# Shaping a minibinder against a sulfurtransferase

The target is a sulfurtransferase from a Magnetococcales bacterium, possibly a single domain of it.

Target sequence: MNAVTAQELKSLINQSGVVLLDVREDEEVQKRPFEGVNLIHIPMQQVPANLKLLEDYKQIVVACVVGGRSAHVCEFLNTQGFDNVSNLIGGITAWEEQ

Starting minibinder: NNEEKEEYKFTPKEAVEILGFIKLLAEMIEEKIKKTKSEKKKLKYYQELFEVYSRFLPPLEGAGKGEEAKELFKELKKDKENVKKEIKKIQ

In silico complex, binder last:
Amino acid sequence: MNAVTAQELKSLINQSGVVLLDVREDEEVQKRPFEGVNLIHIPMQQVPANLKLLEDYKQIVVACVVGGRSAHVCEFLNTQGFDNVSNLIGGITAWEEQ
Amino acid sequence: NNEEKEEYKFTPKEAVEILGFIKLLAEMIEEKIKKTKSEKKKLKYYQELFEVYSRFLPPLEGAGKGEEAKELFKELKKDKENVKKEIKKIQ
């Protein structure tokens, strides 16, 4: 499973075809939004039904609060043929600390 | 430093959420099994279901879960063994 740090994500954020997939619940996102990133928000339980929304990106970085849920989503996406996914190490918690 | 190990560290709430996600994945495959009449396709779906359990359950073993997570984990491990039995029936 591929992974990126918050600092690496900061370097990727403006590149064409790169997206952050936020898999947190709606309430979590509203309280602590990612800012300054190209974002798609799909709560973890909704990801399996929404794979079409994830096609055609060059790179997908998956995030949650600290990286646990997003790690499982990355593994699921790998089983579905996505080999361009990476887990954000430390999630929004690490992102906020930069 | 323990940053890489922290991606496998789950609170009890996170463990329940992730186990729920695994159960959802399993249920989606079970719906396909219910709909198919082809024994060849059933075998393929049971093998896929076994792979879901085999790939996703191991990170959730161990300390730090809660009583709810422990019960759900135990349930899903039992379900994995039942799937193994179903595969043997078809093969």

The structures and binding outcomes described here are computed predictions, not measurements.

## The binder's helices and N-terminal loop

Variant 1 applies Glu17Tyr + Leu25Glu + Phe56Asn to the starting binder, our first parent (the best design so far). In helix 1, Glu17 forms a salt bridge with target Arg69, and Leu25 lies against target Pro48 and Phe76. In helix 2, Phe56 covers target His72, Glu75, Phe76 and Thr79. The combination is expected to hurt badly. The pose shifts: Tyr17 meets Arg69 without a salt bridge, the new glutamate loses Pro48, and Asn56 only grazes the target. Lost charge pairing and hydrophobic contact probably both matter.

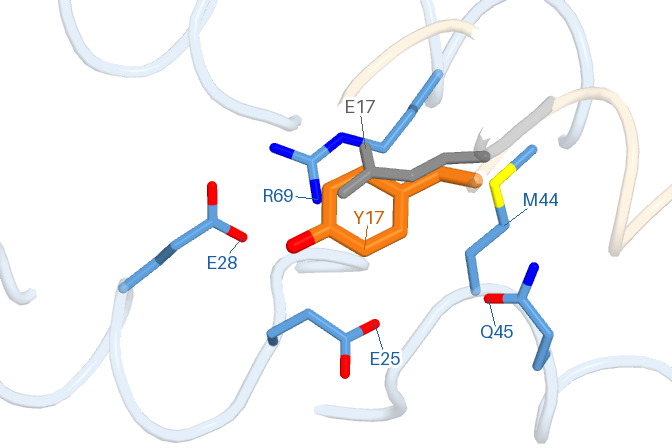
Glu17Tyr near target Glu25, Gln45 and Arg69, with the old side chain gray, the new one orange and target residues blue. In every panel, a dashed line is a polar contact in that particular model; the description keeps to bonds found in a majority of the models.

Variant 2, Glu7Arg + Phe10Lys, alters the N-terminal loop. Glu7 has no stable contact, while Phe10 rests on target Gly68 and His72. The pair is predicted to be neutral, and the parent stays. Lys10 leaves the surface, Arg7 brushes target Ile89, and binder Glu14 gains a hydrogen bond to the backbone of target Arg69. The ring at position 10 appears dispensable.

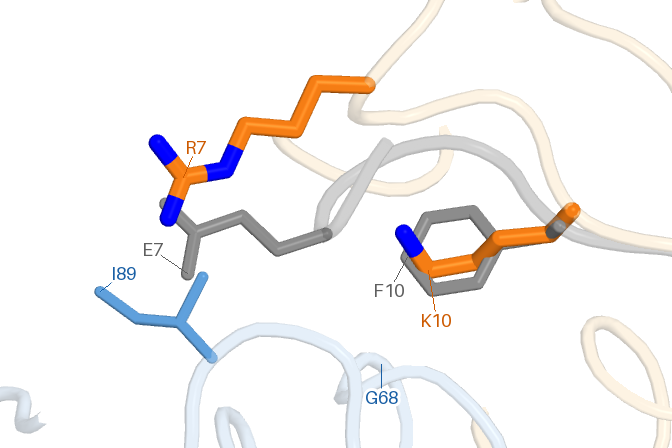
Glu7Arg + Phe10Lys with target Gly68 and Ile89, the old binder laid onto the new pose.

Variant 3, Phe10Val + Pro59Glu, replaces the same ring along with a helix 2 proline that sits against target His72. The prediction is deleterious. Val10 makes no lasting contact, and Glu59 hardly reaches His72. Since the previous variant tolerates losing Phe10, suspicion falls on the proline's replacement.

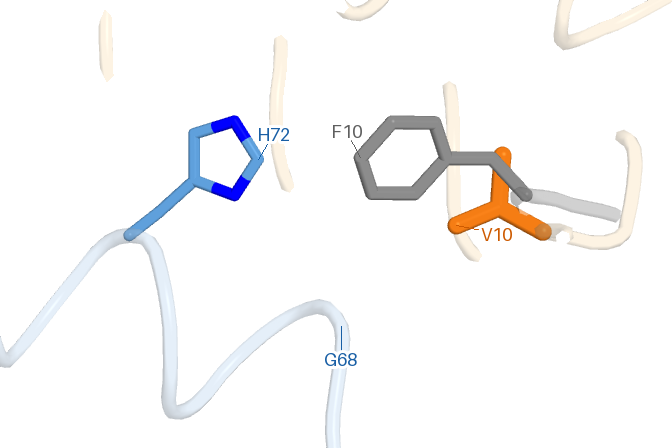
Phe10Val beside target Gly68 and His72.

Variant 4 is Ile18Leu + Phe21Ile + Phe56Leu. Ile18 contacts target Arg69 and His72; Phe21 fits among target Met44, Gln45, Pro48 and Phe76; Phe56 lies over target His72 and Phe76. These mutations are predicted to be strongly deleterious. No reliable binding arrangement emerges. All the replacements are hydrophobic, which suggests that shape and size matter as well.

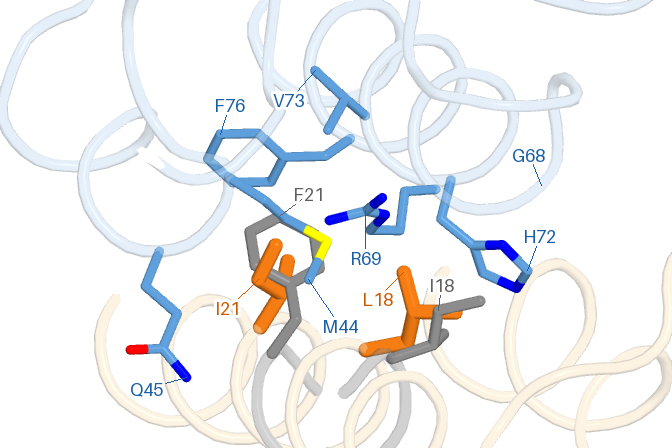
Phe21Ile and Ile18Leu with target Met44, Gln45, Arg69, His72 and Phe76.

## Around target Glu75 and Val66

In variant 5, Glu7Asn + Arg55Ser, a loop residue without stable contacts changes together with a helix 2 arginine that touches target Thr79 and forms a salt bridge with target Glu75. This is expected to hurt severely. The binder cannot be placed with confidence. Serine is short and uncharged, so the missing bridge is the likelier cause.

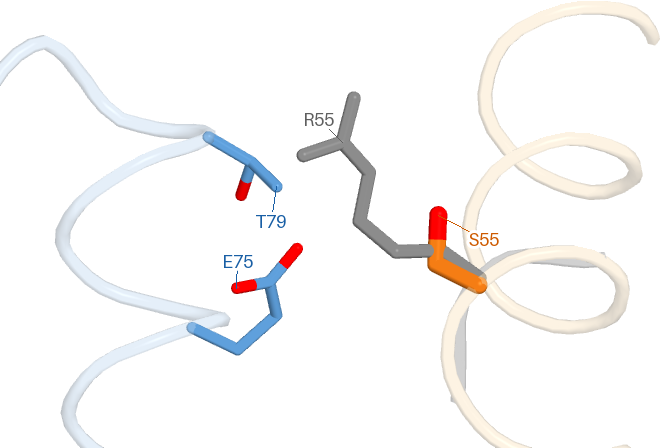
Arg55Ser with target Glu75 and Thr79, the variant laid onto the earlier design's pose.

Variant 6, Lys9Pro + Glu48Leu, changes a loop residue and a helix 2 residue, neither in regular contact with the target. It is expected to hurt. Pro9 skims target Val66, Leu48 stays clear, and binder Phe10 loses target His72. The contacts do little to show which mutation is responsible.

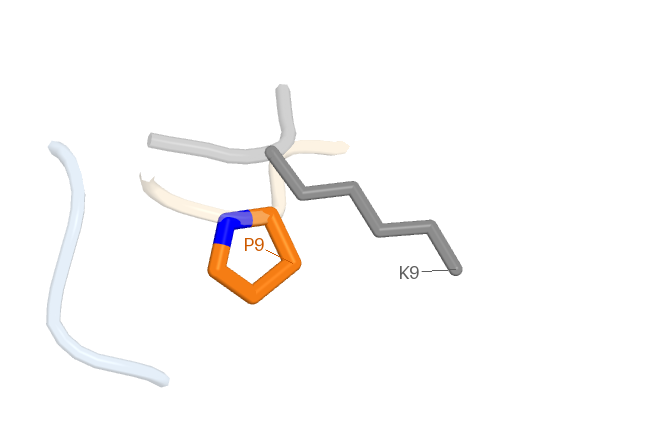
Lys9Pro, with no target residue close enough to be drawn.

Variant 7 combines Tyr8Gln + Glu14Lys + Arg55His. Tyr8 has no settled contact, Glu14 in helix 1 grazes target Val66, and Arg55 pairs with target Glu75. A strongly deleterious effect is predicted, and the pose becomes uncertain. Histidine is shorter than arginine and mostly uncharged, while Lys14 may be repelled by target Arg69.

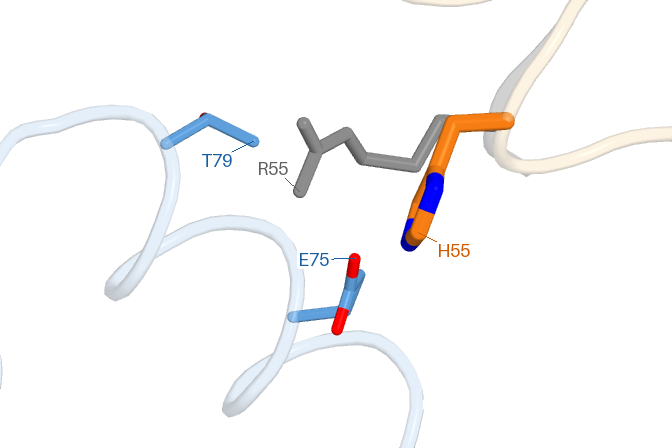
Arg55His with target Glu75 and Thr79, the variant laid onto the earlier design's pose.

## Near target Gln45 and Phe76

Variant 8 is Gly20Lys + Asn82Lys. Gly20 in helix 1 just reaches target Gln45, and Asn82 in helix 3 has no stable contact. The pair is predicted to be beneficial, making this the new parent. Neither lysine adds a contact, but binder Glu14 gains a salt bridge with target Arg69 and Ile18 reaches target Met44, although Glu17 nears the like-charged target Glu25. Replacing a flexible glycine may steady the helix.

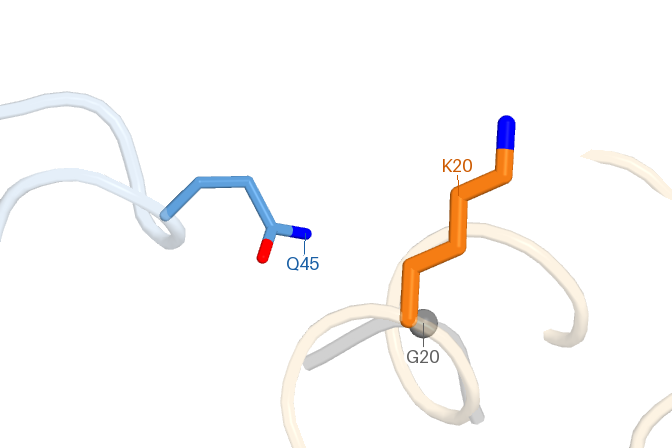
Gly20Lys next to target Gln45.

Variant 9, Arg55His + Phe56Tyr, alters the partner of target Glu75 and the neighboring ring, which contacts target His72, Glu75 and Phe76. It is expected to hurt greatly, with no dependable pose. Tyrosine adds only a hydroxyl, so the lost arginine is again a plausible cause.

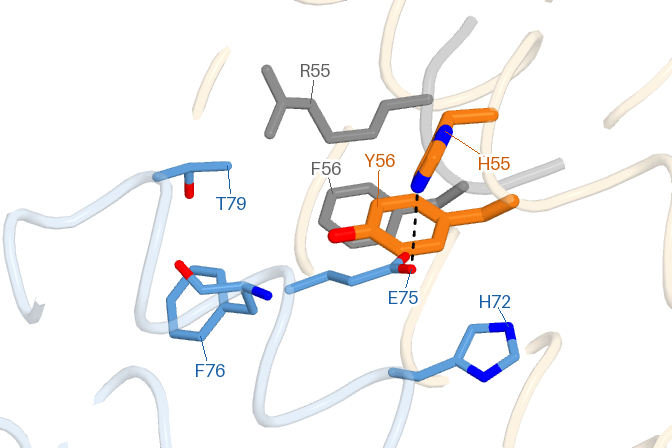
Phe56Tyr and Arg55His with target His72, Glu75, Phe76 and Thr79.

Variant 10, Lys20Glu + Arg55Tyr, reverses the charge beside target Gln45 and replaces the arginine bridging to target Glu75. The predicted effect is strongly deleterious. No convincing complex forms in the model. Tyrosine offers bulk without positive charge, and the new glutamate may add to the damage.

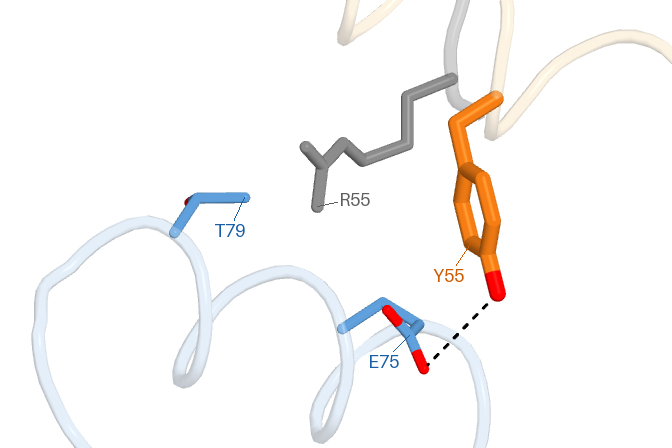
Arg55Tyr facing target Glu75 and Thr79.

## The loop by target Gly68 and the aromatic contacts

Variant 11 introduces Lys5Ile + Phe10Leu + Lys70Glu. Of the old residues, only Phe10 has a stable contact, with target Gly68; Lys5 is in the loop and Lys70 in helix 3. The set is expected to help, and all three mutations pass into the parent. Leu10 touches Gly68 lightly, Ile5 and Glu70 make no firm contact, and binder Leu60 now meets target His72. These small changes do not clearly explain the gain.

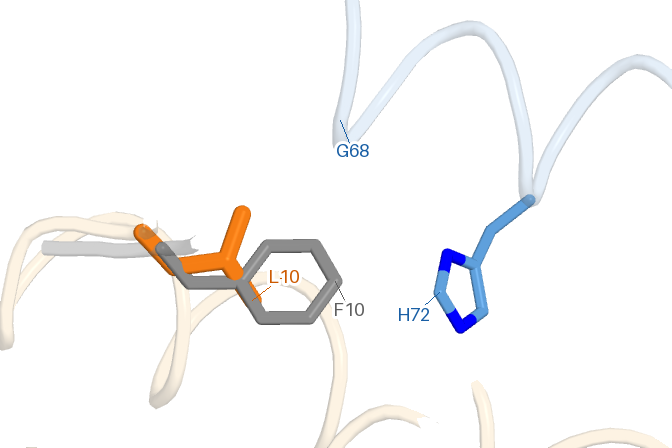
Phe10Leu near target Gly68 and His72.

Variant 12 is Tyr8Val + Phe21Asn + Phe56His. In this parent, Tyr8 lies on target Gly67 and Gly68 and hydrogen-bonds to target Asn87. Phe21 occupies the patch around target Met44 and Pro48, and Phe56 adjoins target His72 and Phe76. The changes are predicted to be highly deleterious, leaving the binder's position unresolved. Valine cannot supply tyrosine's hydrogen bond, and small, polar asparagine probably suits the hydrophobic patch poorly.

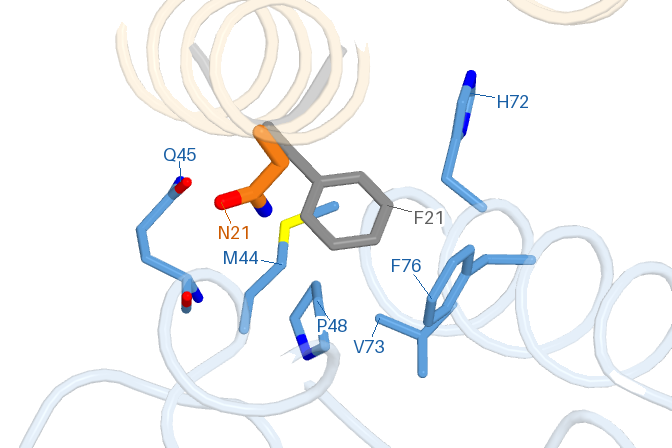
Phe21Asn with target Met44, Pro48, Val73 and Phe76, the variant laid onto the earlier design's pose.

Variant 13, Phe21Met + Arg55Gln + Phe56Met, replaces both rings flanking target Phe76 and the arginine paired with target Glu75. It is expected to hurt substantially. Again no trustworthy pose is found. Methionine lacks a ring's flat face and glutamine lacks charge, but these effects cannot be separated.

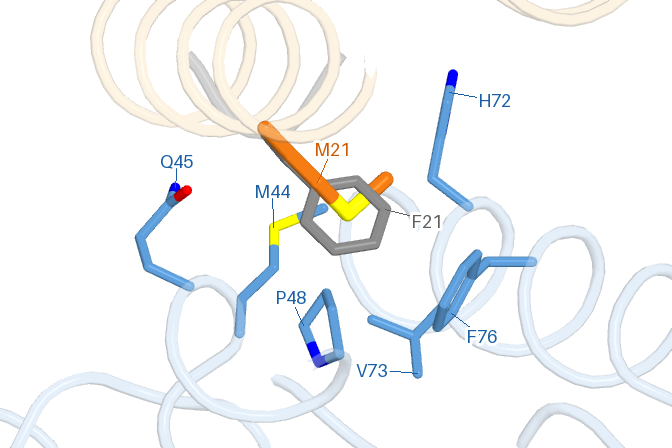
Phe21Met with target Met44, Pro48, Val73 and Phe76, the variant laid onto the earlier design's pose.

## Around target His72 and Pro48

Variant 14 is Lys9Pro + Phe56Gln. Lys9 brushes target Val66, while Phe56 contacts target His72, Glu75 and Phe76 and makes a backbone hydrogen bond to His72. This pair is predicted to be beneficial and joins the parent. Gln56 hydrogen-bonds to both the backbone and side chain of His72, Pro9 still grazes Val66, and Ile5 settles onto target Ala71, His72 and Glu75. Some contacts go, including binder Leu60 with His72. Glutamine's reach and amide plausibly suit this polar spot. Proline may help position the loop, but its presence in variant 6 cautions against crediting it alone.

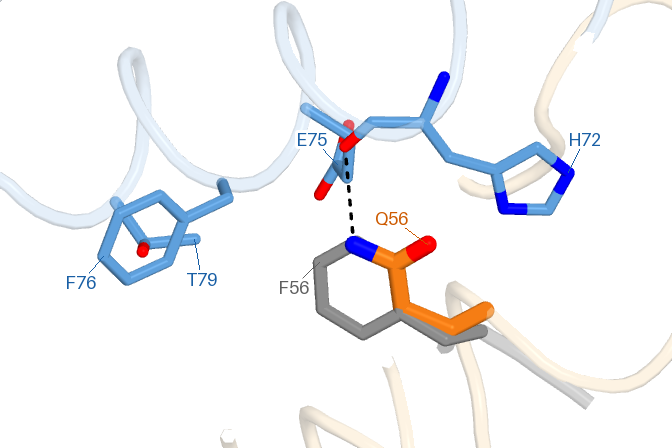
Phe56Gln with target His72, Glu75, Phe76 and Thr79.

Variant 15, Glu14Ile + Leu24Glu + Met28Glu, runs along helix 1. Glu14 forms a salt bridge with target Arg69, Leu24 contacts target Gln45 and Pro48, and Met28 also rests on Pro48. A large deleterious effect is predicted, with no well-defined pose. The mutations probably mismatch both ends, presenting a hydrophobic group to arginine and charges to proline.

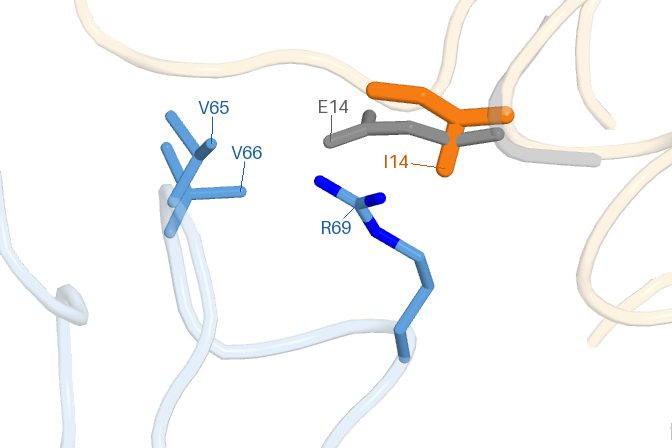
Glu14Ile with target Val65, Val66 and Arg69, the variant laid onto the earlier design's pose.

Variant 16 is Phe21Met + Gly62Gln. Phe21 now nestles among target Met44, Pro48, His72, Val73 and Phe76, whereas Gly62, in a loop, has no stable contact. The pair is expected to hurt considerably. Met21 keeps only Met44 and Pro48, Gln62 stays off the target, and binder Glu17 loses its backbone hydrogen bond to target Gln45. Methionine seems unable to span the patch, although losing glycine could also strain its loop.

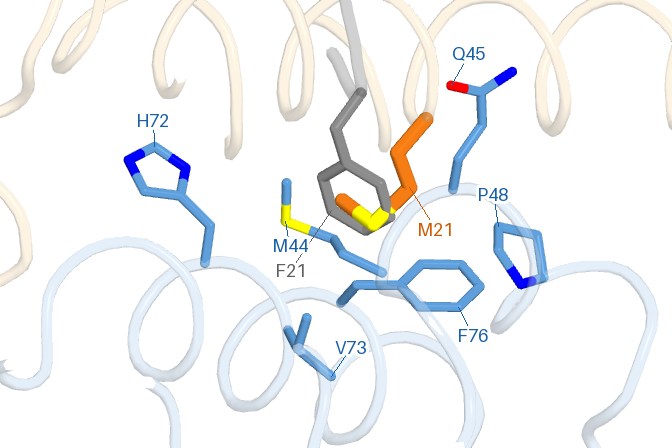
Phe21Met among target Met44, Pro48, His72, Val73 and Phe76.

Variant 17 combines Ile5Glu + Tyr8Phe + Phe21Met. Ile5 contacts target Met1, Ala71, His72 and Glu75; Tyr8 lies along target Val66 to Gly68 and hydrogen-bonds to target Asn87; Phe21 fills the hydrophobic patch. The result is predicted to be strongly deleterious. No pose is credible. Beyond the lost ring at 21, Glu5 may repel Glu75, and Phe8 lacks the hydroxyl for a hydrogen bond.

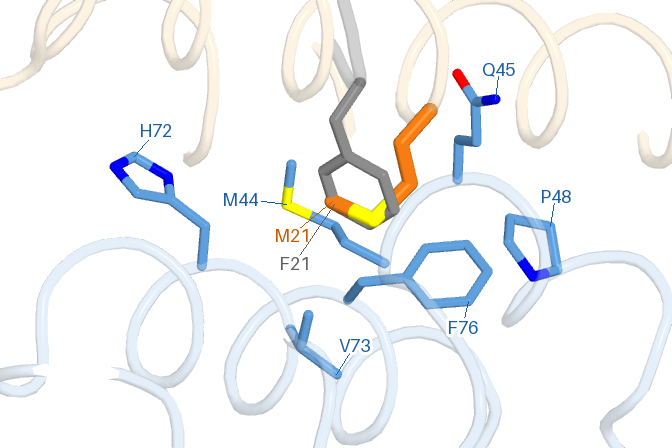
Phe21Met with target Met44, Gln45, Pro48 and Phe76.

Variant 18, Arg55Phe + Gln56Ser, replaces the partners of target Glu75 and His72, held by a salt bridge and hydrogen bonds respectively. It is expected to hurt a great deal. The new side chains make only glancing contact, and binder Ile5 loses target Met1, Ala71 and His72. Phenylalanine cannot pair with a charge, and serine is probably too short.

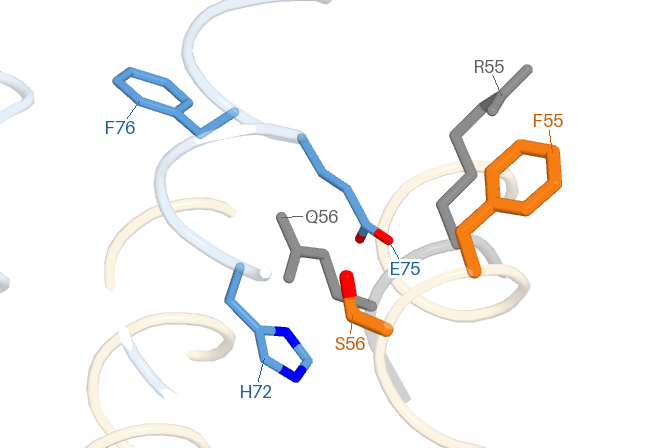
Gln56Ser and Arg55Phe with target His72, Glu75 and Phe76.

Variant 19, Ile5Ser + Gln56Thr, changes two residues that both contact target His72 and Glu75. The prediction is strongly deleterious. Ser5 makes no lasting contact, Thr56 touches His72 without hydrogen bonding, and binder Tyr8 slips off target Gly67, Gly68 and Ala71. Shorter side chains likely loosen both the loop and helix 2.

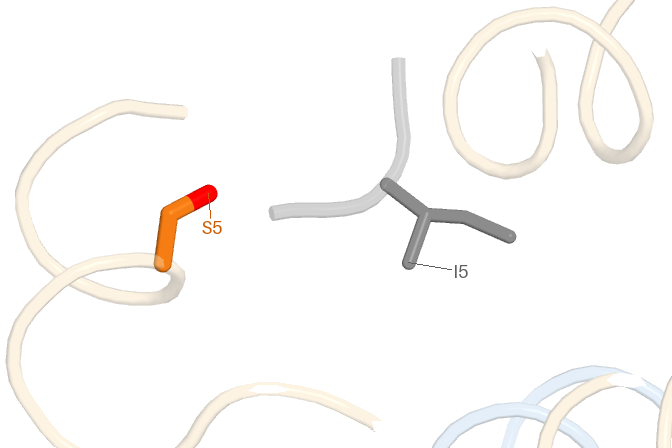
Ile5Ser, the old binder laid onto the new pose, with no target residue close enough to be drawn.

## The interface as a whole

The best design is variant 14, carrying Lys5Ile + Lys9Pro + Phe10Leu + Gly20Lys + Phe56Gln + Lys70Glu + Asn82Lys. It is predicted to be far better than the start, with a confidently modelled interface.

Final sequence: NNEEIEEYPLTPKEAVEILKFIKLLAEMIEEKIKKTKSEKKKLKYYQELFEVYSRQLPPLEGAGKGEEAEELFKELKKDKEKVKKEIKKIQ

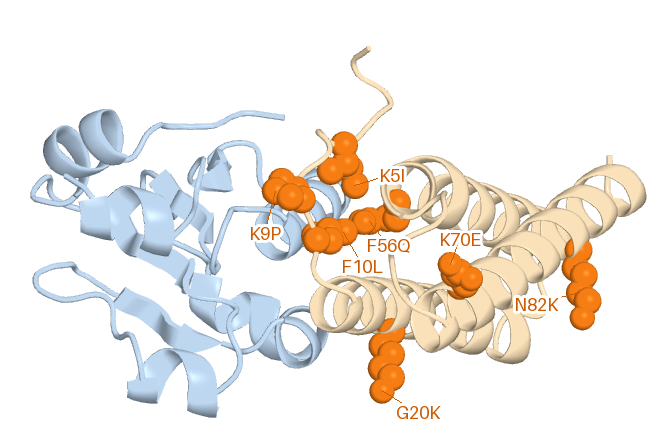
The final complex, with the target pale blue, the binder pale orange and side chains that differ from the start as orange spheres.

Because every variant combines mutations, individual preferences remain inferences. The predictions favor a hydrophobic face on helix 1: Phe21 spanning target Met44, Pro48, Val73 and Phe76, supported by Ile18, Leu24, Leu25 and Met28. They favor complementary charges beside it, with binder Glu14 and Glu17 meeting target Arg69, and binder Arg55 meeting target Glu75.

At target His72, the favored arrangement is Gln56, long enough to hydrogen-bond, with Pro59 alongside. In the loop, the predictions favor hydrophobic Ile5 near target Ala71 and a tyrosine at position 8 that reaches target Asn87; position 10 needs no ring.

They argue against replacing Phe21 or Arg55, as every variant that does so fares far worse. They also disfavor acidic residues facing target Pro48, short polar side chains at position 56, and a small or charged replacement for Ile5 once it has settled against the target.